# Designing a minibinder against AF_1993

The target is the uncharacterized protein AF_1993 from Archaeoglobus fulgidus.

Target sequence: NYYYEANYDKELVAYDEGVFNDRVHFTSELLGPGTYRIIAGGTGIVEDIEIIDRSGNVVAKHEDTTNLLYGSSNSFVVRVNYAPPNPGEEYEATIEIYRYVEK

Starting binder: SKVRITIKIEADSPEEAKKLLEEIMKFALELARKLGITVRYRIKIEDGTIEIEIFVEAEDPEVAREFAKKIEQLAREIADQMGVKVEITIEVE

All structures and binding effects here are computed rather than measured.

## 1. M25L, D47N, T49K

Problem: What happens to predicted binding in the M25L/D47N/T49K mutant?

Solution: It is predicted to fall sharply, so the starting design remains the running best. Binder positions 25 (first helix), 47 (loop) and 49 (third strand) make no lasting target contact before or after, leaving the drop unexplained.

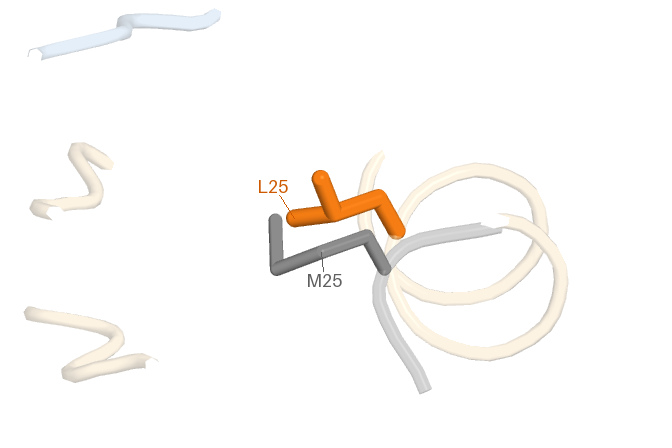
M25L, with the old side chain gray and the new orange; target residues, blue in other close-ups, are too distant to appear. Dashes in these pictures mark polar contacts in a single prediction; the text goes by what most predictions agree on, which may be fewer bonds.

## 2. M25L, I45Y

Problem: In your opinion, do M25L and I45Y push predicted affinity up or down?

Solution: Slightly up, in the model, making this the running best. On the binder's second strand, I45 touches only target N1. The larger tyrosine also reaches target Y3, Y4 and L69 and hydrogen-bonds to the Y4 backbone. That may help, although M25L, still without steady contact, could contribute.

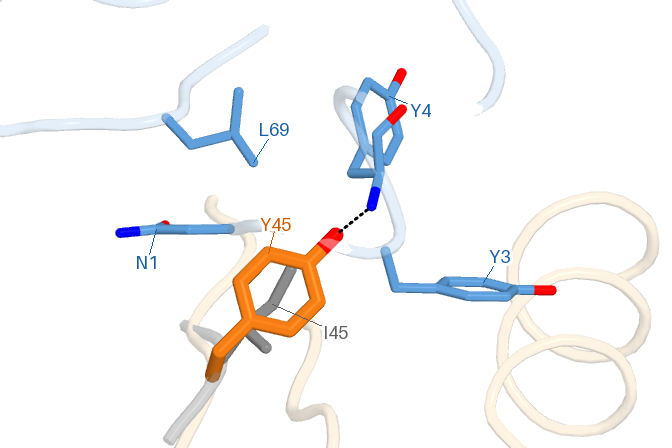
I45Y beside target N1, Y3, Y4 and L69.

## 3. Y45I, F55Y

Problem: What do Y45I and F55Y do to the modelled interaction?

Solution: Nothing notable; the predicted interaction holds, and the running best stands. Isoleucine at binder position 45 retains only packing against target Y4, while third-strand position 55 engages the target with neither side chain. The extra contacts of Y45 may be dispensable.

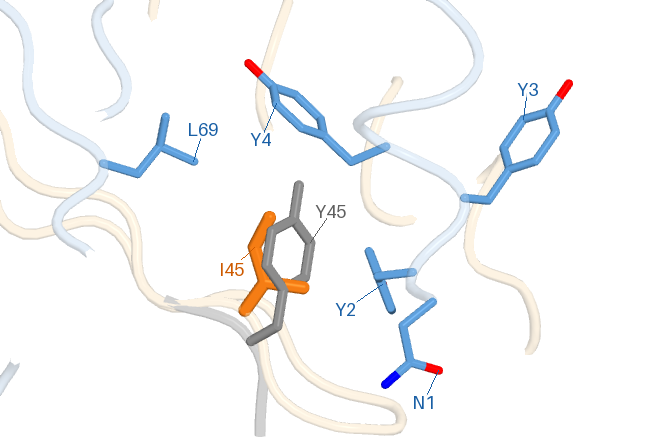
Y45I beside target N1, Y2, Y3, Y4 and L69.

## 4. E22Q, Y45I

Problem: Is the E22Q/Y45I mutant predicted to hold the target more tightly?

Solution: Seemingly not; its computed grip stays similar, and neither mutation is kept. In the binder's first helix, E22 hydrogen-bonds to target Y8, whereas neutral glutamine rests against target Y3. Binder I45 contacts only target N1.

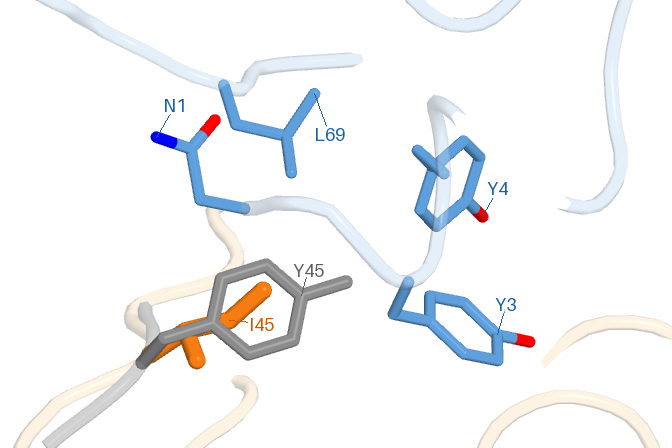
Y45I near target N1, Y3, Y4 and L69.

## 5. T38R, Y45I

Problem: What would you expect from applying T38R and Y45I?

Solution: Expect weaker binding, so the running best stays. On the binder's second strand, T38 hydrogen-bonds to target N74; arginine merely packs there. Binder I45 only grazes target N1, Y3 and L69. Since the earlier Y45I mutants change little, the long, charged arginine is the likelier cause.

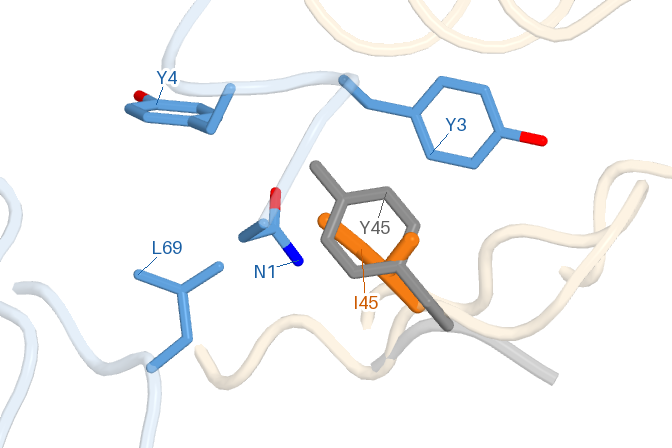
Y45I with target N1, Y3, Y4 and L69.

## 6. E15L, Y45I

Problem: In the model, do E15L and Y45I tighten or loosen the complex?

Solution: They tighten the modelled complex slightly, and the running best becomes the starting design plus E15L and M25L. Binder position 15, in the first helix, loses a backbone hydrogen bond to target Y3, as do binder P14 and K18. The restored I45 lies against target N1 and Y4, and binder K18 gains packing with Y4. These contacts offer no clear reason for the gain.

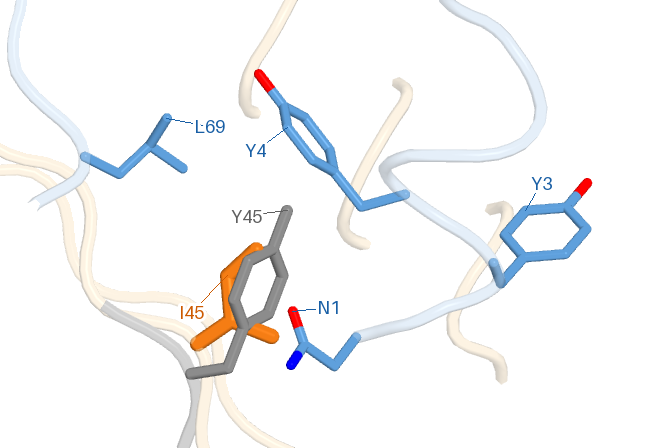
Y45I alongside target N1, Y3, Y4 and L69.

## 7. L15E, R33Q

Problem: What happens to predicted binding with L15E and R33Q?

Solution: It likely stays put, according to the model, and neither mutation is kept. Neither of these first-helix binder positions holds a target contact before or after. Leucine at 15 thus appears inessential.

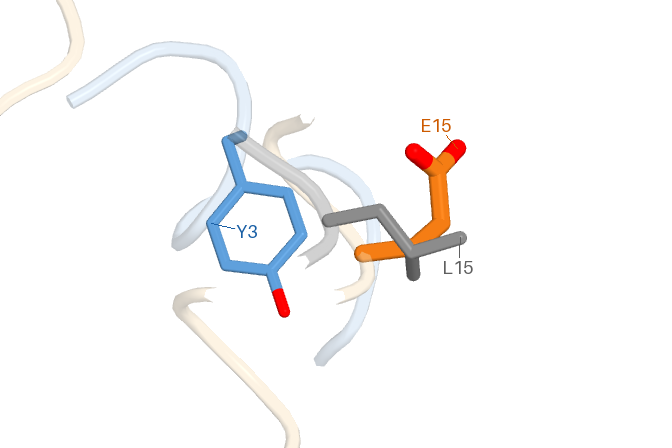
L15E near target Y3.

## 8. L15E, A32S

Problem: Would you say L15E and A32S move predicted affinity up or down?

Solution: Neither direction, the model suggests, so the running best stands. Binder position 15 stays out of contact, while the new first-helix serine just brushes target S73. Elsewhere, binder K18 gains hydrogen bonds to target Y3 and Y8, but some helix packing disappears, perhaps offsetting them.

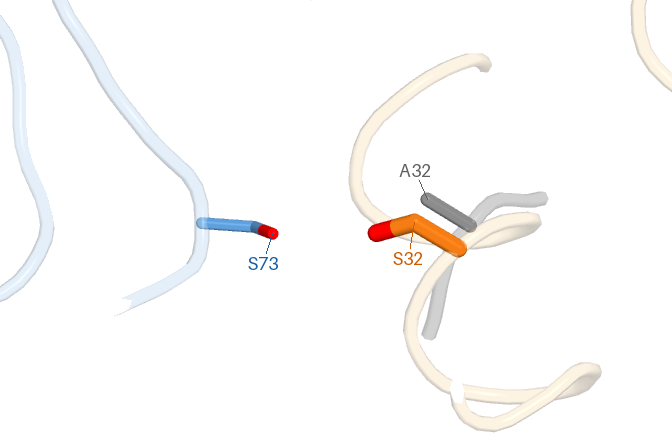
A32S beside target S73.

## 9. L15E, E22R

Problem: What do L15E and E22R do to the modelled interaction?

Solution: They loosen the predicted interaction and are dropped. Binder E15 only skims target Y3. Arginine at binder position 22 gives up glutamate's hydrogen bond to target Y8 for glancing contacts with target N7, Y8 and E102, and binder K18 loses its packing against target Y4.

L15E is tolerated in other mutants, which points to arginine. Glutamine also loses the Y8 bond without evident cost, so arginine's length or positive charge may matter more than that bond.

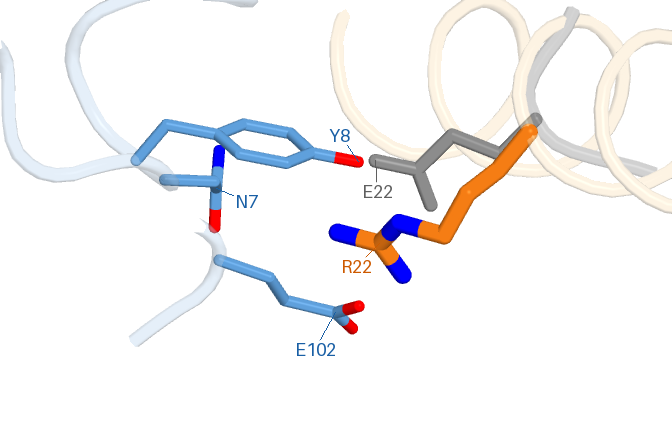
E22R near target N7, Y8 and E102.

## 10. L15E, V39I

Problem: Does the L15E/V39I mutant grip the target more tightly in the model?

Solution: Seemingly not; its predicted grip is similar, and the running best is unchanged. Binder position 15 again makes no lasting contact. Second-strand position 39 keeps its backbone pairing with target S73 and adds a backbone hydrogen bond to target S72. Bonding through the backbone may explain why a slightly larger side chain matters little.

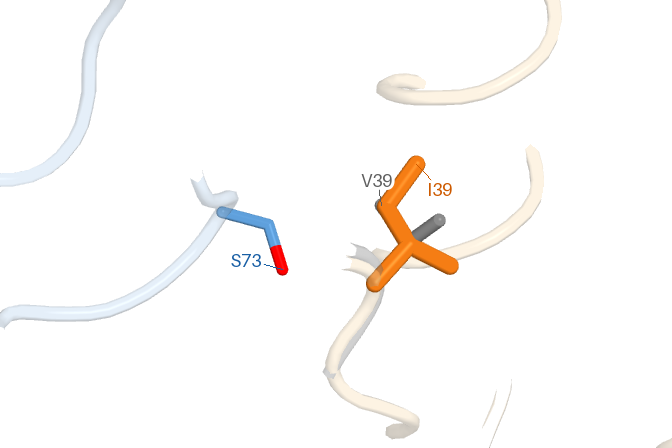
V39I beside target S73.

## 11. K18F, T49R, R65E

Problem: What would you expect from K18F, T49R and R65E together?

Solution: Expect stronger binding; all three enter the running best. In the binder's first helix, K18 touches target Y4 and N7, while phenylalanine also reaches Y3 and Y8. An aromatic ring plausibly suits this tyrosine-rich patch better than a charged chain. Binder positions 49 and 65 (second helix) have no steady target contact either way, but their contribution cannot be separated out.

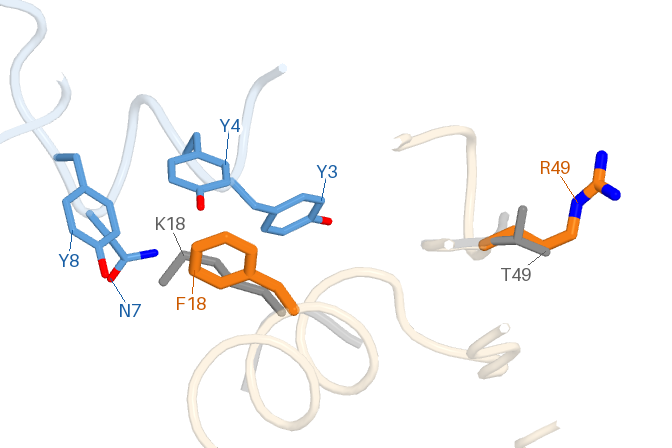
K18F and T49R, with target Y3, Y4, N7 and Y8.

## 12. P14R, I37T

Problem: Do P14R and I37T tighten or loosen the modelled complex?

Solution: They loosen it in the model and are discarded. Compact P14 in the binder's first helix sits against target Y3, whereas arginine only brushes target Y2. Binder loop position 37 grazes target S73 either way. Binder F18 also loses target N7 and Y8, and binder T38 loses its bond to target N74. Proline may help seat the helix, though neither mutation is tested alone.

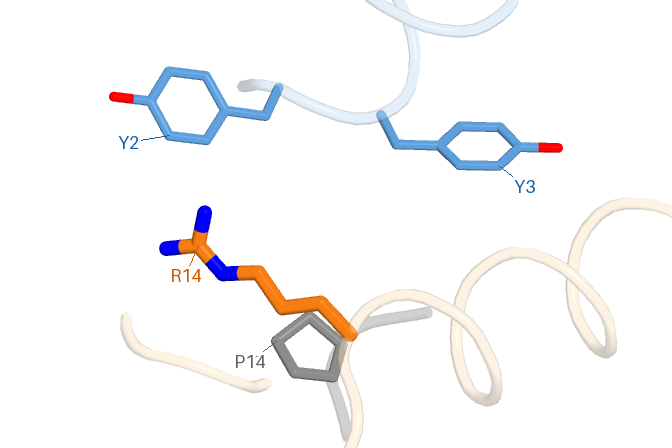
P14R near target Y2 and Y3.

## 13. K26R, T38F

Problem: What happens to predicted binding in the K26R/T38F mutant?

Solution: It is predicted to dip slightly, so the running best holds. Binder position 26, in the first helix, stays out of contact. Phenylalanine at 38 keeps threonine's packing against target N74 but lacks its hydrogen bond, and binder L29 parts from target S73. New contacts from binder R40 and R42 to target Y70 apparently do not compensate.

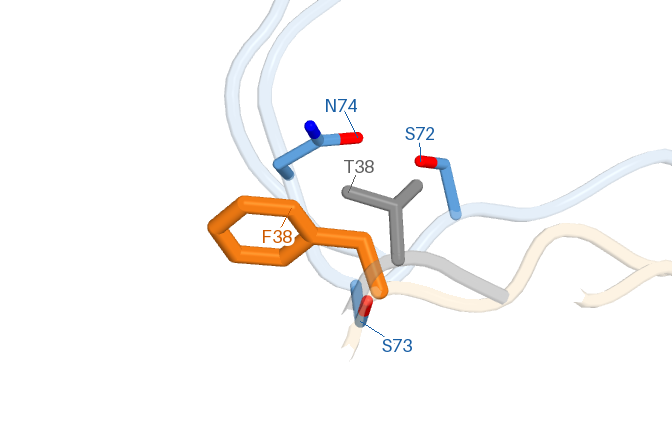
T38F beside target S72, S73 and N74.

## 14. L15E, T38M, I50F

Problem: Do you think L15E, T38M and I50F push predicted affinity up or down?

Solution: Slightly up, by prediction, giving a new running best. On the binder's third strand, F50 reaches target Y3, which I50 does not, while binder position 15 gives up its packing against Y3. Binder I43 and I45 gain contacts with target Y4 and Y3, respectively.

Binder M38 packs against target N74 without threonine's hydrogen bond, so that bond seems dispensable. Added packing around the target's tyrosines may explain the gain, but no mutation earns sole credit.

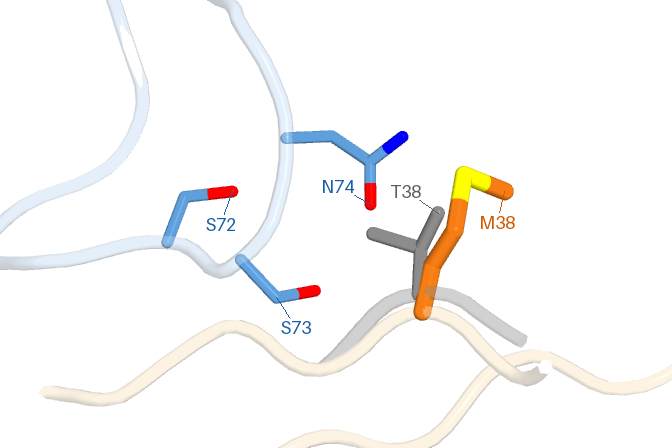
T38M beside target S72, S73 and N74.

## 15. R42M

Problem: What does R42M do to the modelled interaction?

Solution: It loosens the predicted interaction and is not kept. On the binder's second strand, R42 lies against target H62 and L68 and forms a salt bridge with target D64. Methionine preserves the packing but cannot pair charges, and binder R40 also loses its hydrogen bond to target Y70. As this mutation stands alone, the lost salt bridge is a likely explanation.

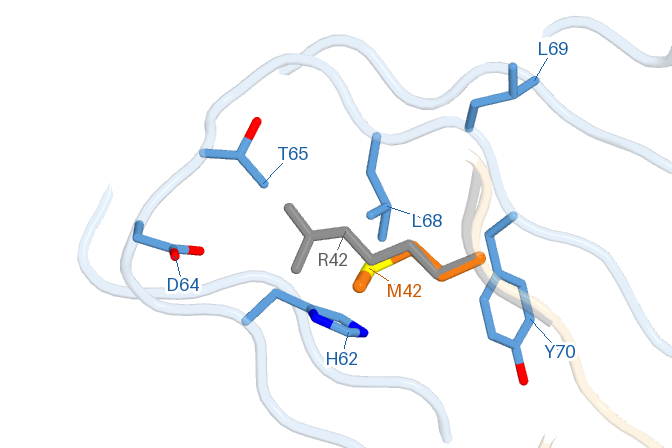
R42M among target H62, D64, T65, L68, L69 and Y70.

## What the predictions favor

The overall best is mutant 14, predicted to bind far better than the starting design. It carries K18F, M25L, T38M, T49R, I50F and R65E.

Final binder: SKVRITIKIEADSPEEAFKLLEEILKFALELARKLGIMVRYRIKIEDGRFEIEIFVEAEDPEVAEEFAKKIEQLAREIADQMGVKVEITIEVE

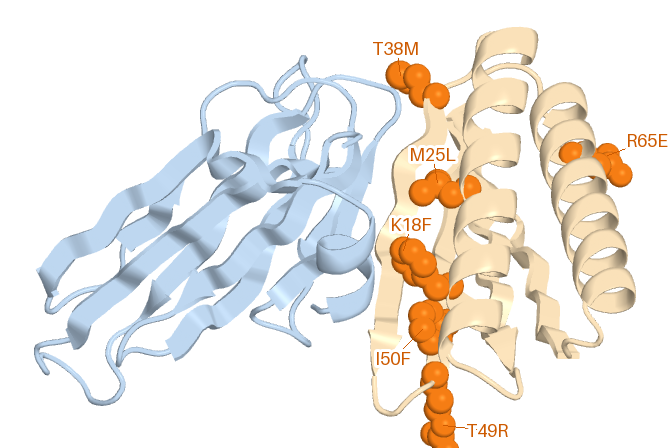
The final complex, with the target pale blue, the binder pale orange and side chains differing from the start as orange spheres.

The predictions favor a binder strand whose V39, Y41 and I43 pair backbones with target S73, G71 and L69. Along it, binder R40 meets target V59 and Y70, binder Y41 bonds to target G34 and T35, and position 42 prefers a positive arginine facing target D64.

Around the target's Y3 and Y4, they favor nonpolar binder side chains: proline at 14 and aromatic rings at 18 and 50, although this evidence comes from combined mutations. Binder position 45 accepts isoleucine or tyrosine, 39 valine or isoleucine, 22 glutamate or glutamine, and 38 threonine or methionine.

They disfavor removing the charge at binder position 42 and, less certainly, arginine at 14, 22 or 38, phenylalanine at 38, and D47N combined with T49K.